A surface made mostly of polar side chains and exposed backbone is hard to bind, because every group that a binder covers must give up its hydrogen bonds to water. This site on ribonuclease H, from a candidate-phylum bacterium, posed that problem: amides, hydroxyls and charges surrounded a small nonpolar patch of leucine and tryptophan.

The target sequence was: MQEKIIVFTDGGSRGNPGPAGIGVYITDGSGQEIYREHKFLGIKTNNESEYLALNLALNYLKKELKKPTALVFKLDSKLVVEQMNKNWQIKEDRLRALAEKNWKLLSSLPHSTCEIKHIPRAENKVADMLANQAMDVAQI

The starting design, a helical minibinder of 67 residues, was: ESFRDRLLRNPDFRFNIHAFADFLRPFRRRLAAASGGEARTVIRQGLEDTRNLLEEFRDIIRGVAAQ

Co-folded model of the target and the binder:
């Protein structure tokens, strides 16, 4: 029976560009936590941070996913969601390279279905908190 | 360096302007092709997408200003 995994990511910077952090929060279909992680990125733009947060989650899944799994990615960046779904063009070279890395990782996951969905910021609080924790620790 | 210069050189600012333009063209086409209840759904979705994009654009501007 195919299991469902829900992946929340968020990236942000303090200043743009500025000190940047990312958060990953992963649950099963019932909302029970599987994994959480945060990481400080150094100086990045907001959009770079959003793409890198997704990349962190995909690298975790590539390491840990062993069987076909239904994946739902939830992000509060409409821009990144639409670009990752290939509905909108990516004209900036730096961001396109990040998207291409994420597309390659997605294609390498074991026989999974994949949805990438936009959610309101209020529904992404755990990933947001994790991203802020990363930035808070680094700003000592 | 002035705020204007920092904003105009910011990759996120340039990127979001292009994305917003690339969003508007298909939205107009979908609306022109829609009728009845379909048109209402297209309008609602387009307004929601516009709102989300403007909020992201505002965040970029605020981030550049906070430097």
């Amino acid at each position: 029976m195919q299991e469902k995994i829900i992946v929340f990511t968020d990236g942000g910077s303090r200043g743009n560009p500025g000190p940047a952090g990312i958060g990953v929060y992963i649950t099963d279909g019932s909302g029970q936590e599987i994994y959480r992680e945060h990481k400080f990125l150094g100086i990045k733009t907001n959009n770079e941070s959003e793409y890198l947060a997704l990349n962190l989650a995909l690298n975790y899944l590539k390491k840990e996913l062993k069987k076909p799994t239904a994946l739902v990615f939830k992000l509060d960046s409409k821009l990144v969601v639409e670009q990752m779904n290939k509905n909108w063009q990516i004209k900036e070279d730096r961001l396109r390279a990040l998207a291409e890395k994420n597309w390659k990782l997605l294609s390498s996951l074991p026989h999974s279905t994949c949805e990438i969905k936009h959610i309101p910021r209020a529904e992404n609080k755990v990933a947001d908190m994790l991203a802020n924790q990363a930035m808070d620790v680094a700003q000592i | 360096e002035s705020f204007r210069d920092r904003l105009l050189r910011n990759p996120d600012f340039r990127f979001n302007i292009h994305a917003f333009a690339d969003f508007l063209r298909p939205f107009r086409r979908r609306l022109a092709a829609a009728s009845g209840g379909e048109a209402r759904t297209v309008i609602r979705q387009g307004l929601e997408d516009t709102r989300n994009l403007l909020e992201e654009f505002r965040d970029i501007i605020r981030g550049v200003a906070a430097q």

All structures and outcomes here came from computation, and none was measured in an experiment. Each trial made replacements in the best design so far, called the reference, and was judged against it.

The first trial changed V to I at position 64, in the binder's third helix, and left the modelled interaction about the same. Valine had only grazed target N16, whereas the larger isoleucine packed against it. The closer contact brought no clear benefit, so valine stayed.

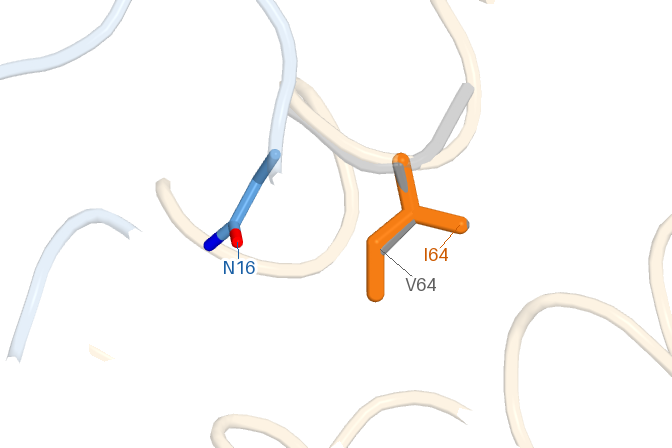
V to I at position 64 is shown by target N16, with the old side chain gray, the new one orange and the target residue blue. The close-ups each come from a single predicted structure, whose polar contacts are dashed; the text follows the consensus of the predictions, so the two can differ.

In trial 2, V to T at position 64 underperformed in silico. The variant could not be placed reliably on the target, so the fate of the light contact with target N16 was unknown. Threonine has roughly valine's shape with a hydroxyl in place of a methyl, suggesting that polarity was the problem.

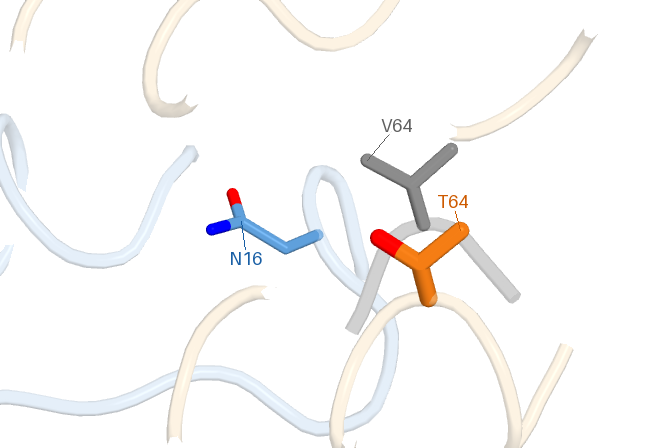
V to T at position 64 is shown beside target N16.

Trial 3, G to K at position 63, made the modelled interaction weaker. This third-helix glycine had formed a backbone-to-backbone hydrogen bond with target N16, and the variant had no dependable binding position. Such a bond brings two main chains close together, which probably left little room for lysine.

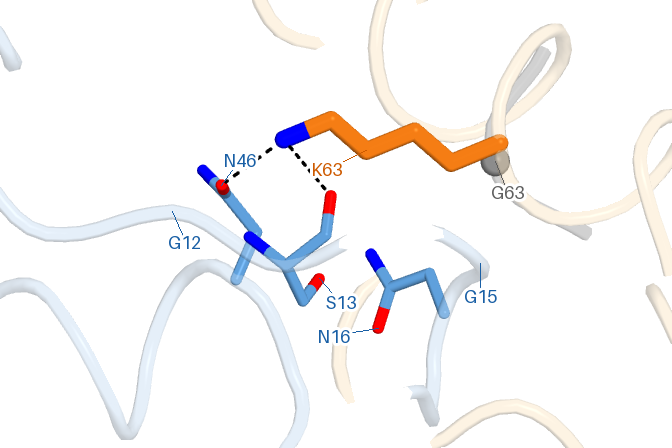
G to K at position 63 is shown with target G12, S13, G15, N16 and N46.

Trial 4 combined N to Q at position 16 with G to V at position 63, and underperformed by a wide margin in silico. Binder N16, in the second helix, had hydrogen-bonded to target N47 and rested against target L79. No trustworthy complex emerged for the variant. Valine may have crowded the backbone contact at position 63, but its effect could not be separated from that of the longer glutamine.

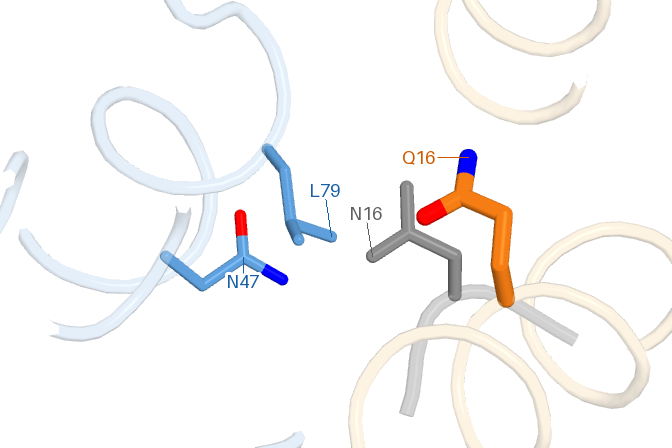
N to Q at position 16 is overlaid on the reference pose, with target N47 and L79.

With D to T at position 12, in trial 5, the modelled interaction became much weaker. This second-helix aspartate had hydrogen-bonded to target N16, T45 and N47, and to the backbone of target N46 and N47. A carboxylate can accept hydrogen bonds from several directions, which threonine's hydroxyl probably could not match. The variant's placement was uncertain.

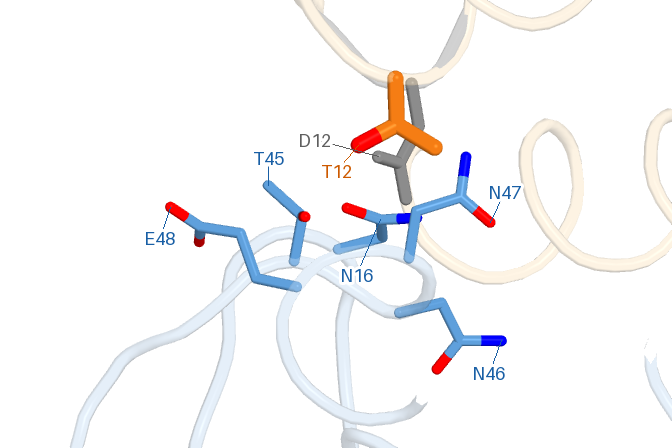
D to T at position 12 is overlaid on the reference pose, with target N16, T45, N46, N47 and E48.

Trial 6, E to A at position 56, underperformed heavily in silico. From the third helix, glutamate had lain against target S77 and K78 and hydrogen-bonded to the backbone of K78 and L79. Alanine has neither the reach nor the oxygens to meet those backbone amides, which may explain why the variant found no convincing fit.

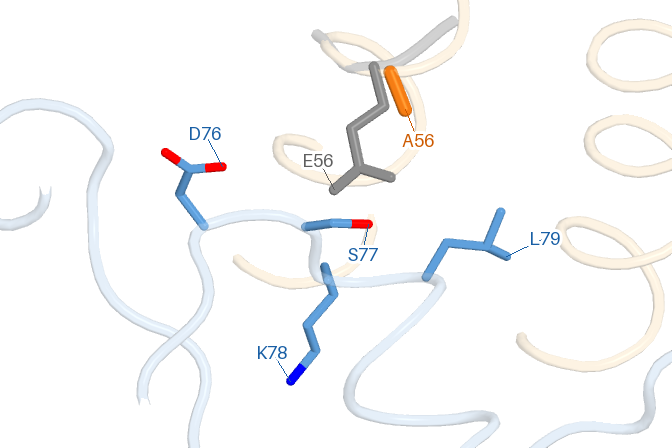
E to A at position 56 is overlaid on the reference pose, with target D76, S77, K78 and L79.

In trial 7, L to K at position 53 greatly weakened the modelled interaction. Leucine, also in the third helix, had packed against target W88, and the variant gave no reliable arrangement. Leucine sheds water cheaply beside an indole ring, whereas burying a charged amine there was probably costly.

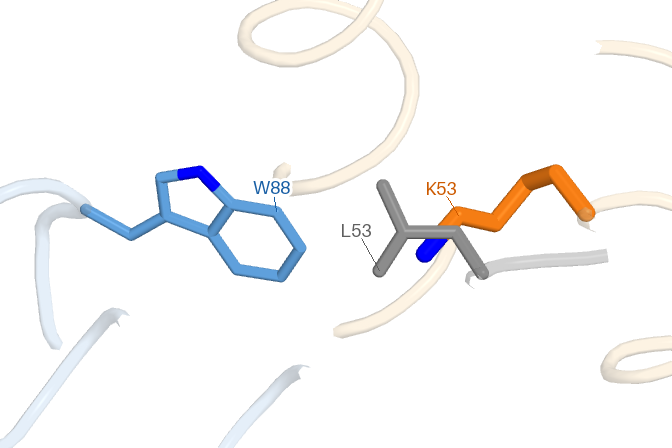
L to K at position 53 is shown next to target W88.

Trial 8, N to W at position 16, performed about as well as the reference in silico. Tryptophan lost the hydrogen bond to target N47 and only brushed target L79. Meanwhile, binder P11 gained packing against target T45, as did binder L53 and E56 against target L79, perhaps offsetting the loss. The starting design remained the reference.

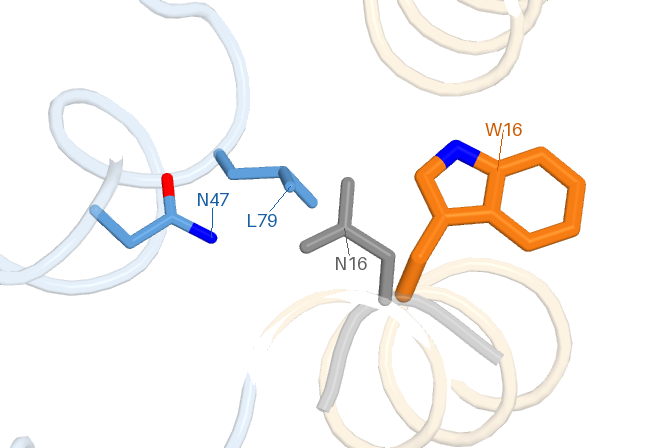
N to W at position 16 is shown with target N47 and L79.

Trial 9 changed P to Q at position 26, and the modelled interaction got stronger. Proline, in the second helix, had made no lasting target contact, while glutamine hydrogen-bonded to the backbone of target N87. The new bond may have helped, as may removing a proline from a helix. Elsewhere, binder L53 gained packing against target L79, binder H18 and A19 lost theirs against target K91 and L79 respectively, and binder R25 approached the similarly charged target K91. This variant became the reference.

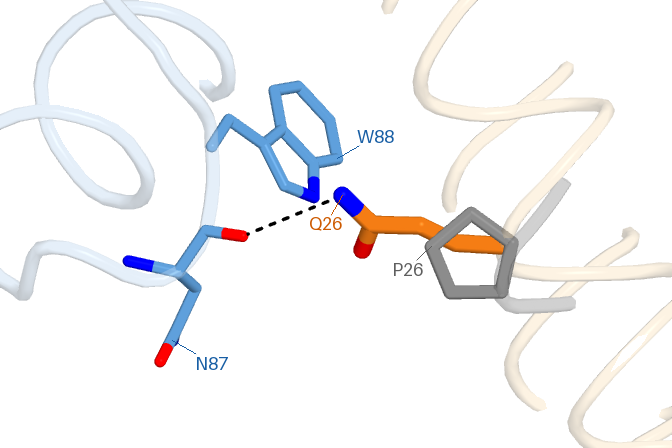
P to Q at position 26 is shown with target N87 and W88.

Trial 10 paired F to H at position 15 with T to F at position 50, and outperformed the reference in silico. Binder F15, in the second helix, had packed among target L79, Q83, I90, E92 and L95. The smaller histidine kept these neighbors and turned the Q83 contact into a hydrogen bond. Position 50, in the third helix, had no persistent target contact before or after.

Elsewhere, binder R14 gained a salt bridge to target E92, binder N10 a hydrogen bond to target N16, and binder N16 packing against target L79. Binder D22 lost its salt bridge to target K91, and binder L53 its packing against target L79. Neither replacement was tested alone, so neither could take the credit, and both were carried forward.

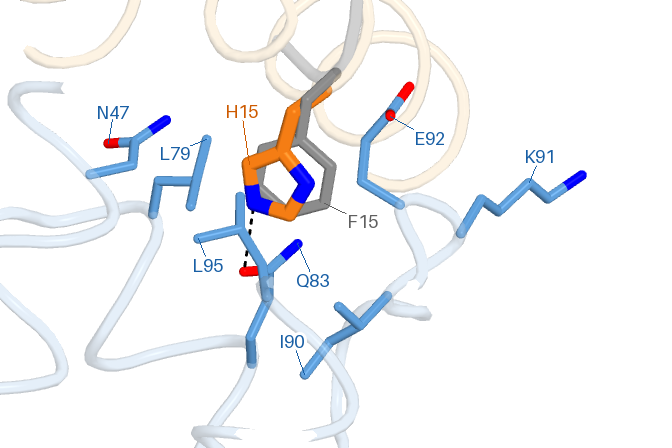
F to H at position 15 is shown among target residues including L79, Q83, I90, E92 and L95.

In trial 11, D to M at position 12 left the modelled interaction far weaker. Methionine could not reproduce aspartate's hydrogen bonds around target N16, T45 and N47, and the variant had no well-defined placement. Together with the threonine result, this pointed to a need for the carboxylate itself.

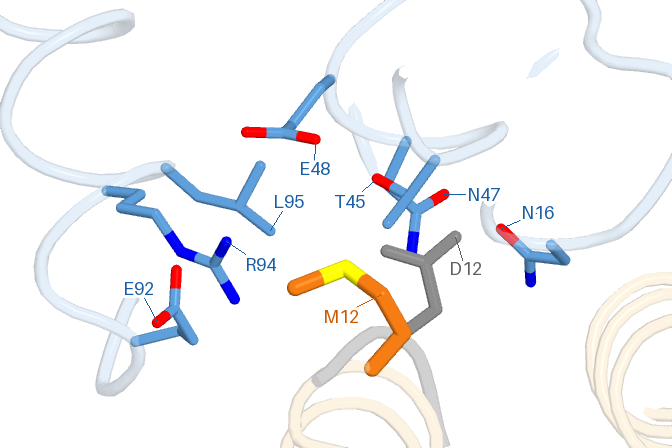
D to M at position 12 is shown among target residues including N16, T45, N47 and E48.

Trial 12 made two replacements, R to Y at position 14 and V to T at position 64, and underperformed badly in silico. Arginine, in the second helix, had packed against target E92 and paired with its charge, while tyrosine made no stable contact. Threonine, like valine, only grazed target N16. Binder N10 lost a hydrogen bond to target N16, and binder H15 exchanged packing against target I90 for N47. The lost salt bridge may have mattered, but threonine had already been harmful alone in an earlier reference.

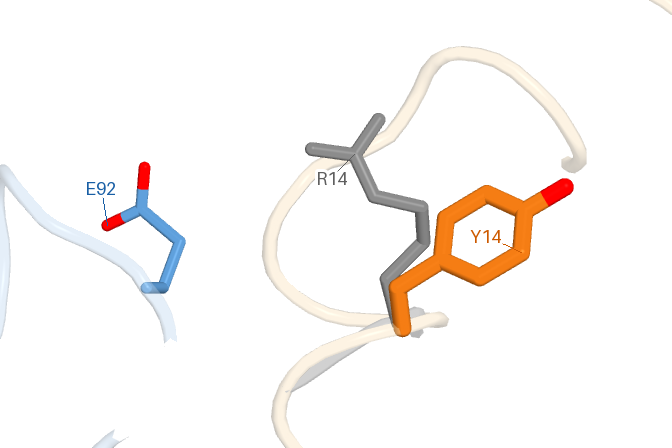
R to Y at position 14 is shown beside target E92.

The modelled interaction weakened sharply in trial 13, with V to N at position 64. Asparagine did not keep valine's faint contact with target N16, and binder N10 and H15 changed contacts just as in trial 12. Those shifts therefore did not require the loss of binder R14. With isoleucine tolerated and both polar residues harmful, position 64 may have helped to seat the helix through nonpolar packing.

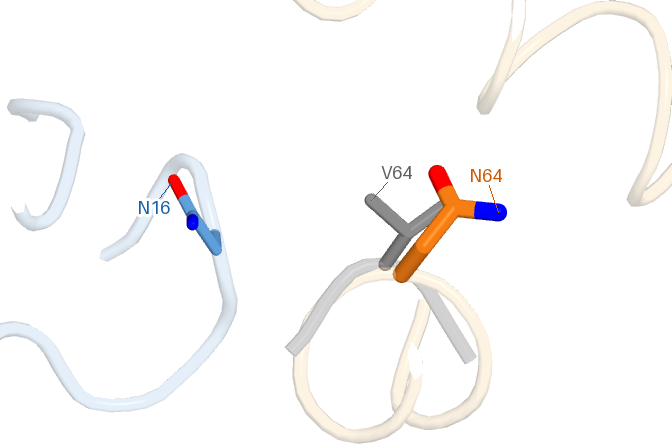
V to N at position 64 is shown beside target N16.

Trial 14, F to Y at position 23, came out level with the reference in silico. Both rings packed against target W88 from the second helix, and the added hydroxyl found no new partner. Phenylalanine was retained.

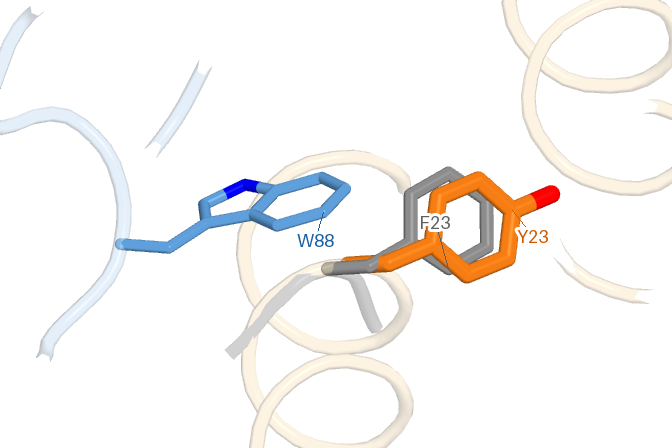
F to Y at position 23 is shown next to target W88.

After P to K at position 11, in trial 15, the modelled interaction was essentially unchanged. In the reference, this second-helix proline had packed against target R94, and lysine put a like charge near that arginine. Binder R14 lost its salt bridge to target E92, and binder N10 a hydrogen bond to target N16. New packing of binder D12 against target N16, and of binder L53 against target K78, may have compensated. Proline stayed.

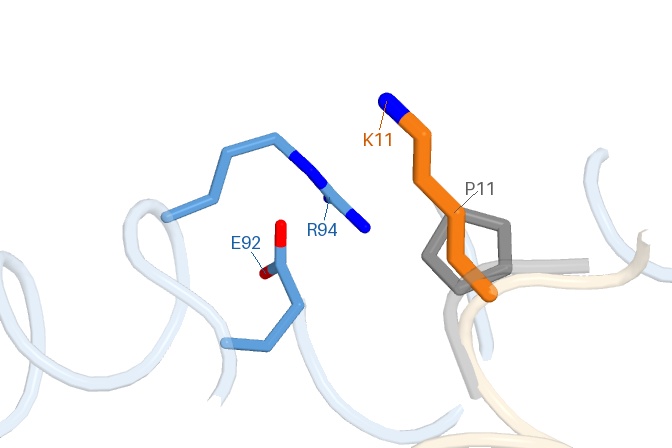
P to K at position 11 is shown with target E92 and R94.

Trial 16, H to A at position 15, far outperformed the reference in silico and was kept. Histidine had packed against target L79, I90, E92 and L95 and hydrogen-bonded to target Q83, whereas alanine only skimmed target N47, L79, E92 and L95. These contacts did not explain the gain. Possibly a small side chain let the helix settle more comfortably, or alanine's preference for helices helped.

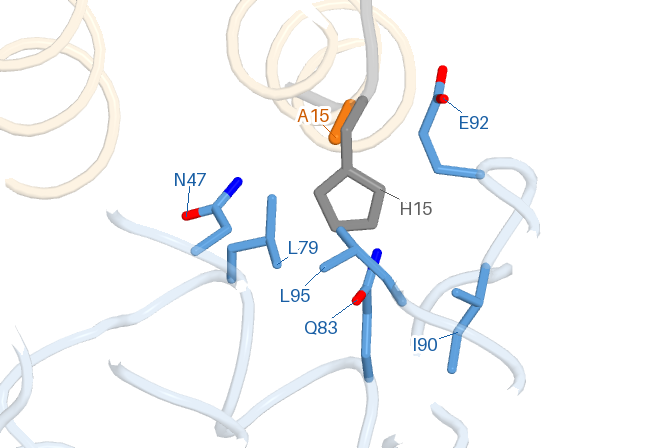
H to A at position 15 is shown with target N47, L79, Q83, I90, E92 and L95.

The best design overall carried F to A at position 15, P to Q at position 26 and T to F at position 50, and far outperformed the starting design in silico. Its interface was predicted with confidence, with binder Q26 now hydrogen-bonded to target W88 and binder D22 to the backbone of target Q89.

Its sequence was: ESFRDRLLRNPDFRANIHAFADFLRQFRRRLAAASGGEARTVIRQGLEDFRNLLEEFRDIIRGVAAQ

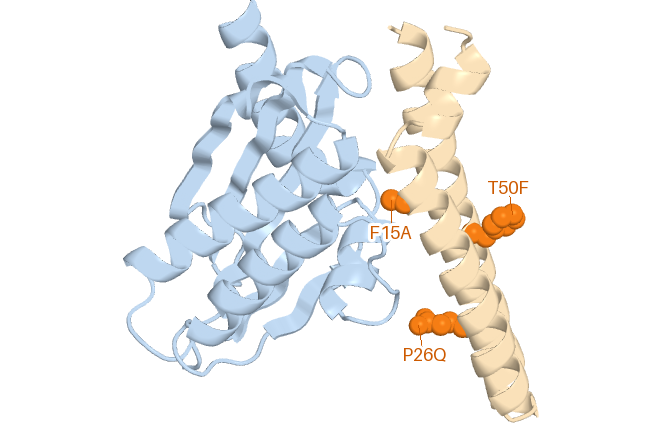
The final complex is shown with the target pale blue, the binder pale orange and the side chains that differ from the start as orange spheres.

For this target, the predictions favored a binder anchored by carboxylates that met exposed backbone: D12 at target N46 and N47, and E56 near target K78. They favored covering target W88 with leucine at position 53 and an aromatic ring at position 23, with glutamine at position 26 hydrogen-bonding to the same loop. Glycine suited the close backbone approach at position 63, alanine was preferred over histidine at position 15, and valine or isoleucine suited position 64. Binder positions 11 and 16 each tolerated a very different residue, while the separate contributions of binder R14 and F50 remained unresolved. The predictions argued against removing either anchoring carboxylate, placing a positive charge at position 53, adding bulk at position 63 or making position 64 polar.